On the hydrogenase maturation factor HypA, a helix near the start of the chain runs beside a strand near its end, forming a surface of nonpolar side chains bordered by charged ones. An 87-residue minibinder was modelled over this surface, pairing its own strand with the target's and adding contacts from its first and third helices.

Target sequence: MHELSIVMSIIQIAEQQAATANAAIIEEIELDIGTLSGIEMNAFEFAWQQAVKYTQLQYAVKNINRITGKAMCLDCDTEFAIERYDDACPFCGAHLLNIIQGKELRVKSLLVS

Starting binder sequence: NNRRRIKVSPEAFFALFYKDLVLLLEDEFDEKAKAYLEKEIEEEYQKFMKEHPEVYAKEIPNELFDRLQDELEDRADAIVEEFKRSQ

The predicted pose of the binder on its target:
């Protein structure tokens, strides 16, 4: 299950960062998760609820920044939102797109003490 | 009270990102092939991190971040493609 492994990696990174900062408690975790990241959000949320038990994230507030996919059409230079890599440009129908954002999968910040 | 917000460095992002690349290896690979590819991708990630000391800074510009992400993904893809050709 890809989402569980990703959640476990996030927890590991967060605990390592808190330890480096000599923090005892993680109060909040801020995540950037793009809509083109390949993460199925229902599976992610389910995996999160199970994996954080008995970790420093057990009682942390989780804040997720959902970053909408954006592309630029290489044929007409128009920017538009996309949900899938294979979406066509809604203005000219071309499939030559440059992905500008939406691939994010990162731990952005922690609130610690 | 030492309550504070810390930004997680680009280094921590790339540690997560390379693991995601490994986890997305195609189901057509058996367990031995996946283990081999995982090792090769991890070794390339370590080389990538040595080549790009800017990832250890507190922040880097978003454009540079995106280029580095694309570069590491391209390196992982090349490893997979070479493995397929050697089979």
């Amino acid at each position: 299950m890809h989402e569980l492994s990703i959640v476990m990696s996030i927890i590991q990174i967060a605990e390592q960062q808190a330890a480096t900062a000599n923090a005892a408690i993680i109060e909040e975790i801020e995540l950037d998760i793009g809509t083109l990241s390949g993460i199925e959000m229902n599976a992610f949320e389910f995996a999160w609820q199970q994996a954080v038990k008995y970790t420093q994230l057990q009682y942390a507030v989780k804040n997720i920044n959902r970053i909408t996919g954006k592309a630029m059409c290489l044929d007409c230079d128009t920017e538009f939102a996309i949900e899938r890599y294979d979406d066509a440009c809604p203005f000219c129908g071309a499939h030559l797109l440059n992905i500008i954002q939406g691939k994010e999968l990162r731990v952005k910040s922690l609130l610690v003490s | 009270n030492n309550r504070r917000r810390i930004k997680v460095s680009p280094e921590a992002f790339f540690a997560l990102f390379y693991k995601d690349l490994v986890l997305l290896l195609e189901d057509e690979f058996d367990e031995k092939a996946k283990a081999y590819l995982e090792k090769e991708i991890e070794e390339e990630y370590q080389k990538f991190m040595k080549e790009h000391p800017e990832v250890y800074a507190k922040e880097i510009p978003n454009e540079l971040f995106d280029r580095l992400q694309d570069e590491l993904e391209d390196r992982a893809d090349a490893i997979v493609e070479e493995f397929k050709r050697s089979q």

In each round, a script mutated the binder, and the variant was compared with the reference, the best design up to that point. All structures were predicted, and all effects came from comparing computed interfaces, not from measurements.

Round 1 made p.Arg4Gln and p.Ile6Gln in the binder's strand. Arg4 had hydrogen bonded to the backbone of target Ala21 and paired with Val112, while Ile6 lay against target Gln17 and Leu110. Predicted binding was essentially unchanged, and the starting design remained the reference. The Ala21 bond disappeared, but both glutamines kept the backbone hydrogen bonds between the strands, which may explain the tolerance.

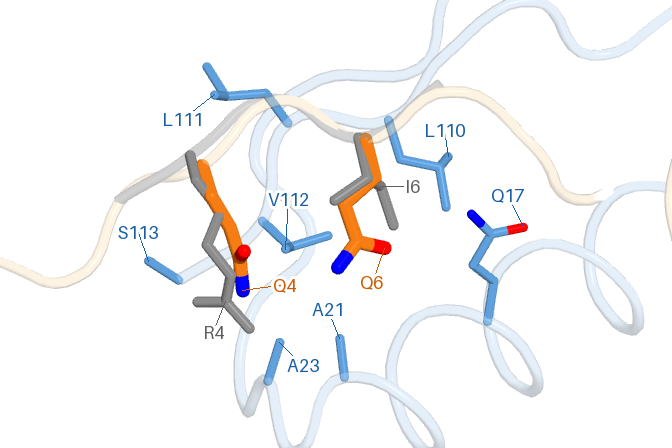
The binder mutations p.Ile6Gln and p.Arg4Gln, with old side chains in gray, new ones in orange and target residues, including Gln17, Ala21, Leu110 and Val112, in blue. The close-ups each come from a single predicted structure, whose polar contacts are dashed; the text counts only contacts that most of the models share.

Round 2 combined p.Val8Tyr with p.Phe65Gln. Val8 had nestled among target Gln17, Val107 and Ser109, its backbone bonded to that of Lys108, and Phe65, in the third helix, grazed target Arg106. The variant ranked worse and was dropped. It could not be placed reliably on the target, so the idea that tyrosine was too bulky for valine's niche is only a guess.

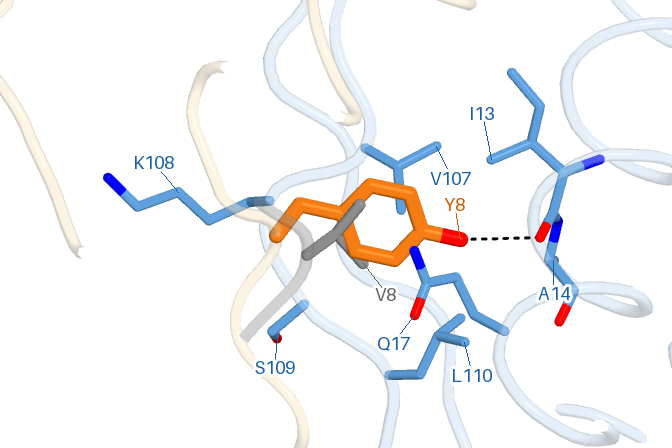
The site of p.Val8Tyr, with target Gln17, Val107, Lys108 and Ser109.

Round 3 tried p.Arg3Lys and p.Lys7Ala. Arg3, in the binder's opening loop, had formed a salt bridge with target Glu27 and leaned on Leu111; Lys7, in the strand, skimmed target Lys108 and Ser109. Predicted affinity stayed about level, and neither mutation was kept. Lys3 still touched both of arginine's partners without the salt bridge, a loss perhaps offset by a new bridge from binder Asp66 to target Arg106.

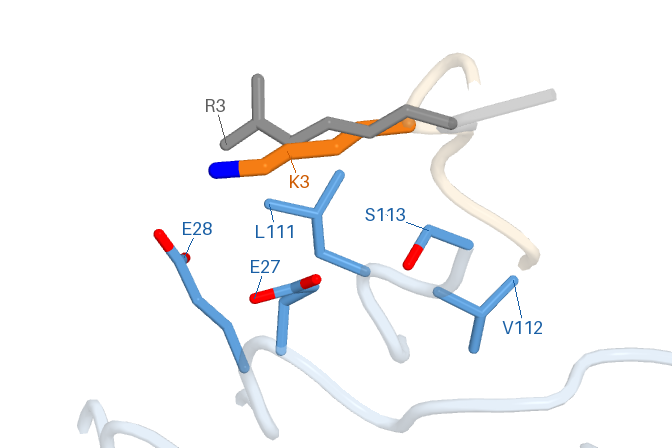
The mutation p.Arg3Lys beside target Glu27 and Leu111.

Round 4 replaced the same arginine through p.Arg3Phe and added p.Ala12Phe in the first helix, where alanine had hardly reached target Ile13 and Gln17. Predicted binding was improved, making this the new reference. Phe3 lay across target Glu27, Leu111 and Ser113, and Phe12 covered target Ile13 and Gln17. The broad rings probably buried more surface, although their contributions could not be separated.

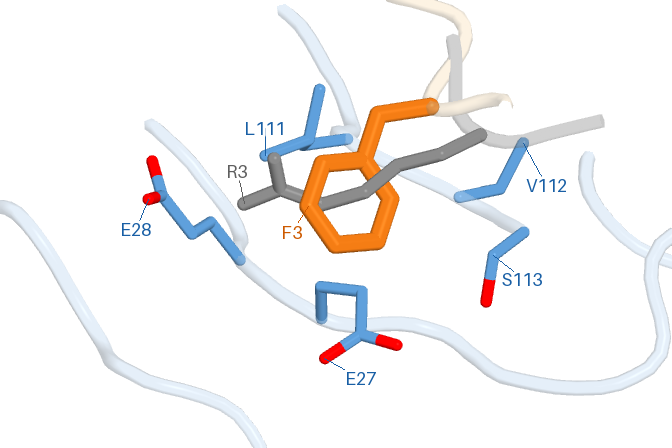
The mutation p.Arg3Phe with target Glu27, Leu111 and Ser113.

Round 5 introduced p.Phe12Gln and p.Asp20Asn, changing the ring over target Ile13 and Gln17 and a first-helix aspartate resting on target Leu105. The pair was predicted to weaken binding and was set aside. Gln12 hydrogen bonded to target Gln17 but no longer covered Ile13, while Asn20 touched target Ile6. An exposed hydrogen bond may have been poor compensation for nonpolar packing.

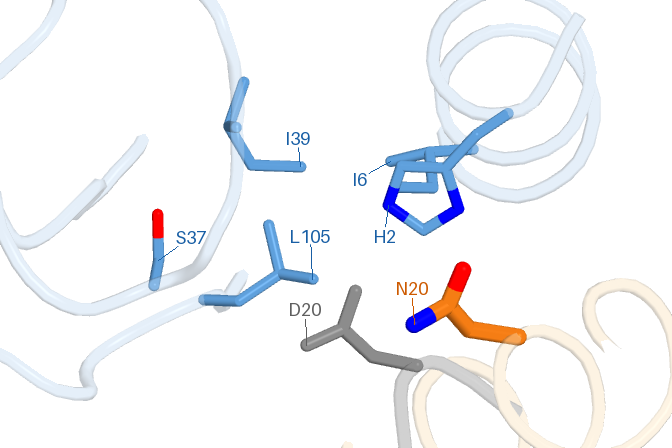
A view of p.Asp20Asn near target Ile6, Ser37 and Leu105.

Round 6 brought p.Ile6Thr and p.Glu73Val. In the reference, binder Ile6 paired with target Leu110 and touched Val112, and Glu73, in the third helix, formed a salt bridge with target Lys103. Predicted affinity was lower, so the reference stood. Thr6 kept the strand pairing and bonded to target Gln17, but the Val112 contact and the salt bridge were gone, and binder Phe12 came off target Gln17. Any of these losses could have mattered.

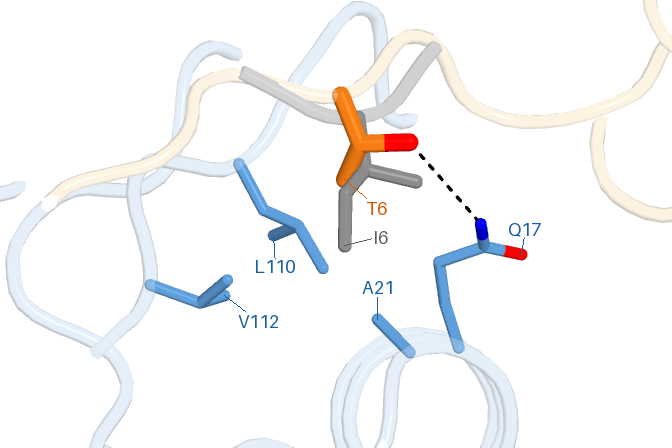
The site of p.Ile6Thr among target Gln17, Ala21, Leu110 and Val112.

Round 7 paired p.Ile6Trp, at that same strand position beside target Val112, with p.Leu23Tyr, at a first-helix leucine touching target His2 and Ile6. This variant ranked far worse and was discarded. No dependable binding arrangement emerged, leaving no contacts to interpret, though one or both large rings may have crowded the interface.

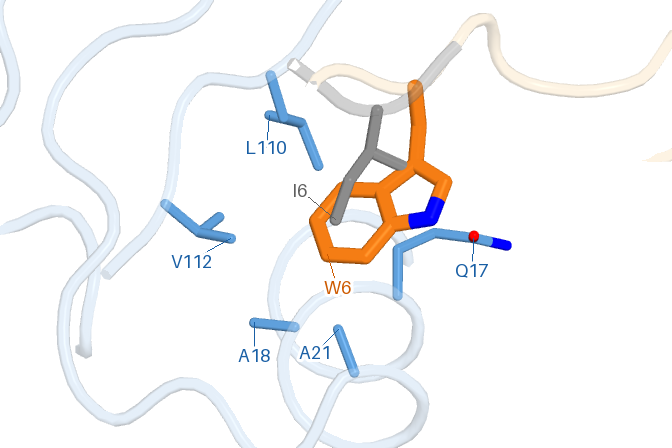
A view of p.Ile6Trp with target Gln17, Ala21, Leu110 and Val112.

In round 8, p.Leu23Asp and p.Glu73Phe replaced the leucine on target His2 and Ile6 and the glutamate bridging to target Lys103. Together they were predicted to destabilize the complex, and neither went forward. Asp23 only brushed target His2 and Ser5, and Phe73 found no lasting partner. Trading nonpolar for charged at one site, and the reverse at the other, seemingly cost two well-matched contacts.

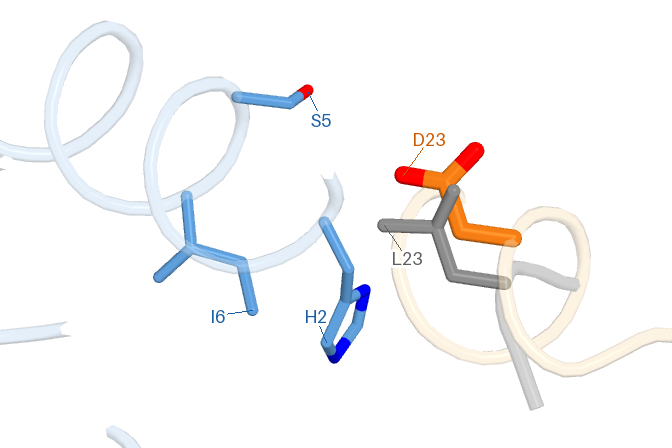
The mutation p.Leu23Asp next to target His2, Ser5 and Ile6.

Round 9 altered the first helix with p.Phe12Leu and p.Leu16Lys. Phe12 had covered target Ile13 and Gln17, and Leu16 sat against target Ser9, Ile10 and Ile13. Predicted binding was reduced, leaving the reference in place. Leu12 touched target Gln16 and Gln17, while Lys16 kept target Ile13 and bonded to Gln16 but left Ser9 and Ile10. A charged group, costly to bury, was plausibly a poor fit for this isoleucine patch.

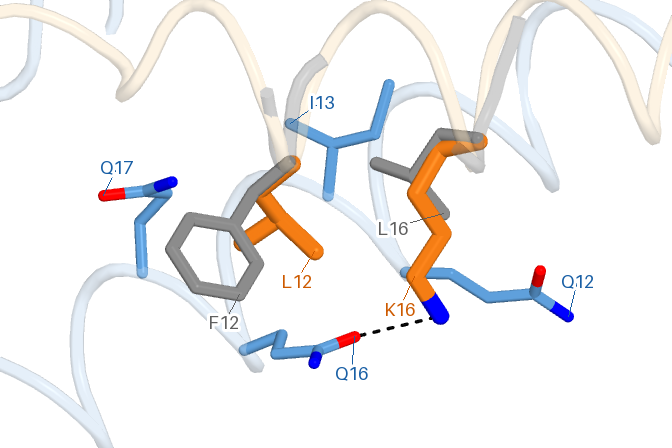
The mutations p.Leu16Lys and p.Phe12Leu near target Ile13, Gln16 and Gln17, with the old binder laid onto the new pose.

Round 10 tested p.Phe12Asp and p.Asp20His, again replacing the ring on target Ile13 and Gln17 and the aspartate on target Leu105. The result ranked worse and was not retained. Asp12 scarcely reached target Gln17, and His20 touched target Ile6. Uncovering the target helix seems a likely cost, though histidine's own effect was not isolated.

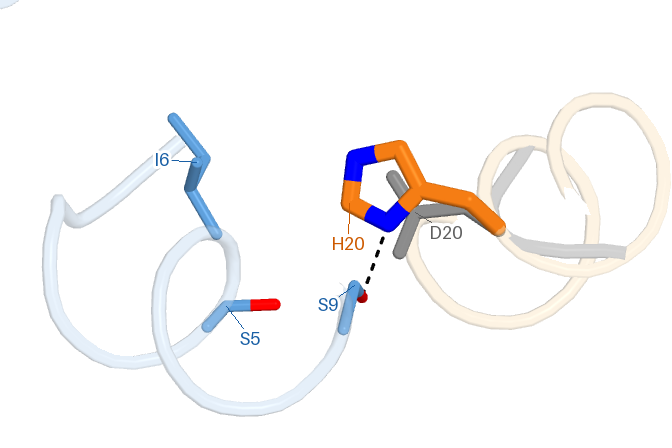
The mutation p.Asp20His near target Ser5, Ile6 and Ser9, with the old binder superimposed on the new pose.

Round 11 coupled p.Asp20His, at the contact with target Leu105, to p.Asn62Asp, at a third-helix position with no consistent partner. Predicted affinity was far higher, and both mutations entered the reference. His20 fitted against target Ile6 and Leu105 and hydrogen bonded to the backbone of Ser37. Asp62 formed salt bridges with target Arg106 and Lys108. A ring that can both pack and bond, and an acid facing two basic side chains, each offered a plausible source of the gain.

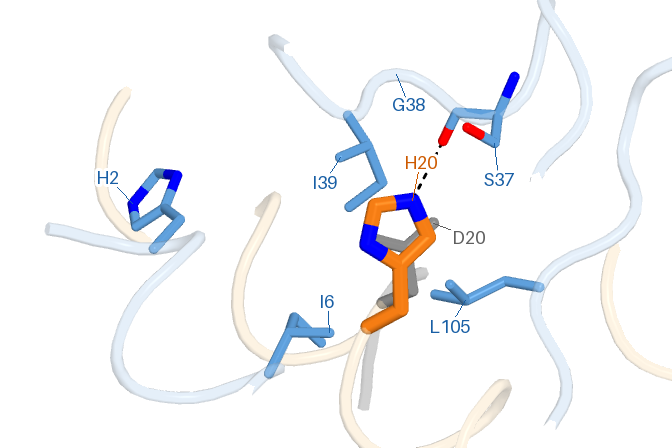
The site of p.Asp20His among target Ile6, Ser37, Ile39 and Leu105.

Round 12 made p.Arg5Ala and p.Asp27Asn. From the binder's strand, Arg5 had bridged to target Glu28, bonded to Ser109 and lain along Ser109 and Leu111; Asp27, in the first helix, grazed target His2. Predicted binding was sharply reduced, and the variant was dropped. Ala5 made only glancing contact, Asn27 had no steady partner, and binder Asp62 lost its salt bridges. Alanine may have been too small to support the strand contact, with effects reaching across the interface.

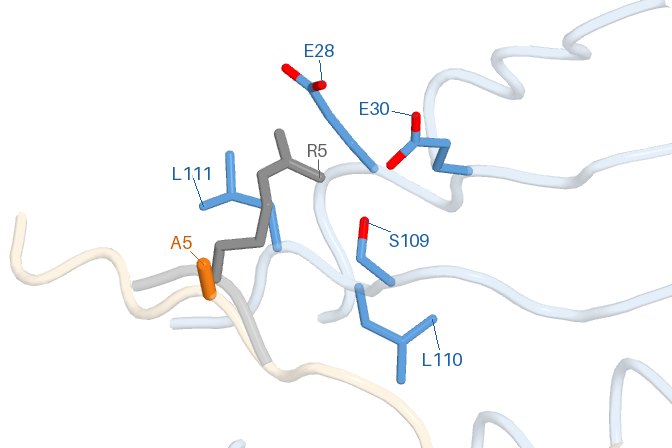
A view of p.Arg5Ala with target Glu28, Ser109 and Leu111.

Round 13 applied p.Asp62Leu and p.Glu73Leu to two acids, the first paired with target Arg106 and Lys108 and the second with Lys103. The change was predicted to destabilize the complex greatly, so the reference held. Leu73 still rested on target Lys103, but Leu62 hardly met Lys108. Losing the salt bridges was the likely cause, despite a new one between binder Asp66 and target Arg106.

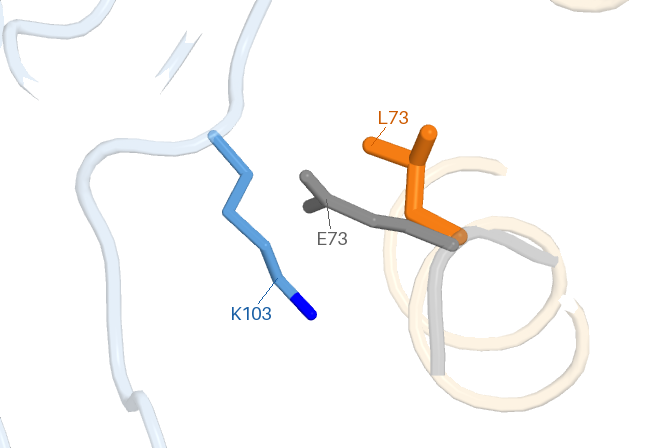
The mutation p.Glu73Leu beside target Lys103, with the old binder overlaid on the new pose.

Round 14 introduced p.Phe13Asn and p.Asp70Lys. Phe13, in the first helix, had leaned on target Arg106, and Asp70, in the third, had a salt bridge with target Lys103. The variant ranked better and became the reference. Asn13 touched target Arg106 and Val107 and hydrogen bonded to the Val107 backbone. Lys70 bonded to target Asn98, binder Asp77 picked up target Lys103, and binder Lys19 bonded to target Ser9. These polar links apparently outweighed some lost strand contacts and the approach of binder Lys7 to the similarly charged target Arg106.

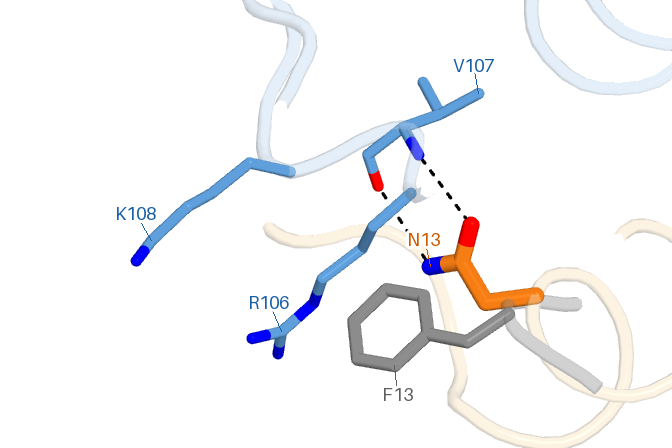
The site of p.Phe13Asn along target Arg106, Val107 and Lys108.

Round 15 tried p.Asn1Ser, at the binder's unengaged tip, and p.Phe17Gln, at a first-helix residue that brushed target Lys103 and Leu105. The ranking was about the same, and the reference was kept. Neither new side chain held a steady contact, suggesting that both positions were peripheral.

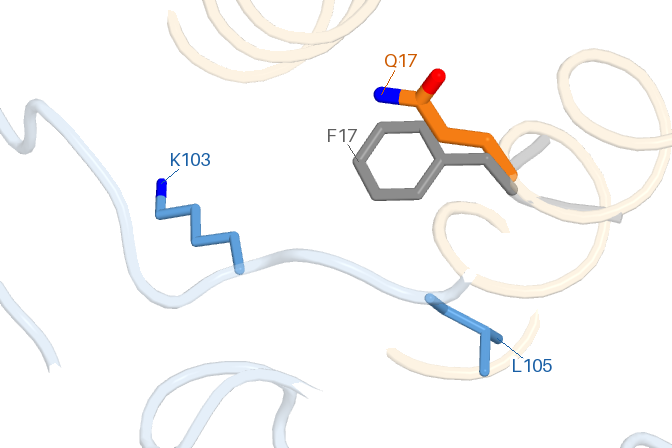
The mutation p.Phe17Gln near target Lys103 and Leu105.

Round 16 combined p.Asn13Leu and p.His20Tyr. Asn13 had bonded to the backbone of target Val107, and His20 to that of target Ser37 while touching Ile6, Ile39 and Leu105. Predicted affinity was much lower, and neither mutation was kept. Leu13 touched target Val107 but could not supply the side-chain hydrogen bond. Tyr20 kept the Ser37 bond yet lost Ile39, and binder Asp62 lost its bridge to target Arg106. The missing bond, the larger ring or both may have unsettled the fit.

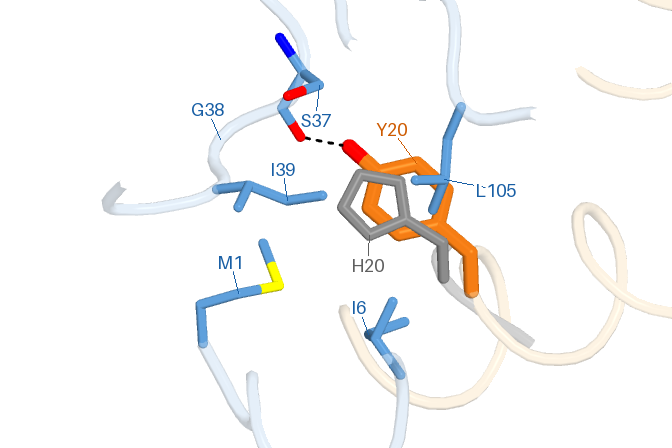
A view of p.His20Tyr with target Ile6, Ser37, Ile39 and Leu105.

In round 17, p.Arg5Leu replaced the arginine engaging target Glu28, Ser109 and Leu111, and p.Phe12Leu the ring on target Ile13, Gln16 and Gln17. There was no appreciable change in predicted binding, and the reference stayed. Leu5 lost arginine's polar bonds but still covered target Ser109 and Leu111, and Leu12 kept phenylalanine's partners. Set beside round 12, this suggested that packing mattered more than charge at binder position 5.

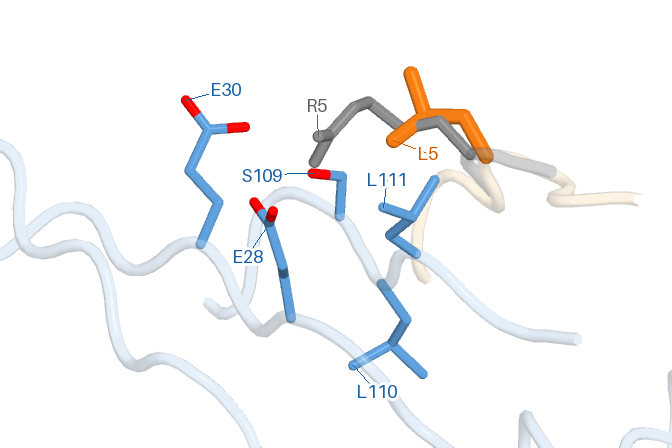
The mutation p.Arg5Leu beside target Glu28, Ser109 and Leu111.

Round 18 made p.Leu23His and p.Leu24Asn in the first helix, where Leu23 had touched target His2 and Ile6, and Leu24 target Gly38. The mutations were predicted to weaken binding and were left out. His23 bonded to target Ser5 and Asn24 to the backbone of target Ser37, but their packing on target Ile6 and Gly38 was gone, as was the bridge from binder Asp62 to target Arg106. Again, new hydrogen bonds seemed not to repay lost nonpolar contact.

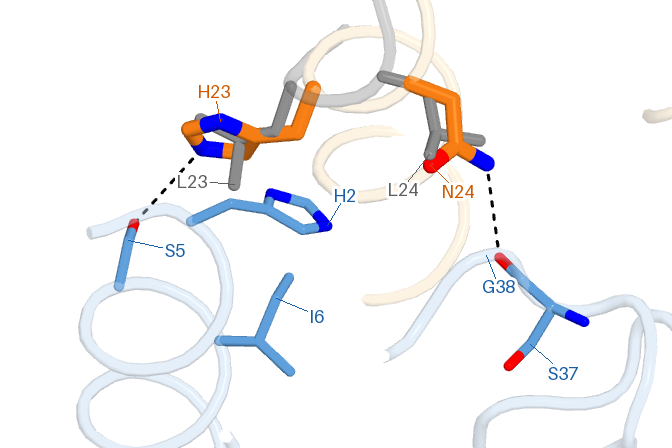
The mutations p.Leu23His and p.Leu24Asn with target His2, Ser5, Ile6, Ser37 and Gly38.

The best design overall was the reference from round 14, which ranked far better than the start. It carried p.Arg3Phe, p.Ala12Phe, p.Phe13Asn, p.Asp20His, p.Asn62Asp and p.Asp70Lys.

Final binder sequence: NNFRRIKVSPEFNFALFYKHLVLLLEDEFDEKAKAYLEKEIEEEYQKFMKEHPEVYAKEIPDELFDRLQKELEDRADAIVEEFKRSQ

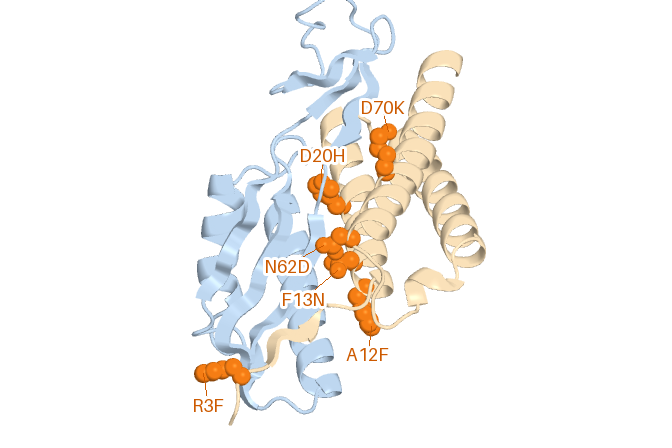
The whole final complex, with the target in pale blue, the binder in pale orange and side chains that differ from the start as orange spheres.

Because the mutations came in pairs, the preferences of single positions remain inferences. Along the target's strand, the predictions favored backbone pairing through binder positions 4 and 6, supported by phenylalanine at 3 and a side chain at 5 long enough to cover target Ser109 and Leu111. Over the target's helix and neighboring loop, they favored nonpolar binder residues: phenylalanine or leucine at 12, and leucine at 16, 23 and 24. Binder Asn13 and His20 suited sites where a side chain could both pack and bond to the target's backbone. Opposite target Lys103, Arg106 and Lys108, the favored design placed acids at binder positions 62, 73 and 77, while accepting lysine at 70.

The predictions argued against bulky aromatics at binder positions 6 and 8, alanine at 5, polar or charged replacements at 12, 16 and 23, leucine at 13 together with tyrosine at 20, and nonpolar substitutes for the acids at 62 and 73.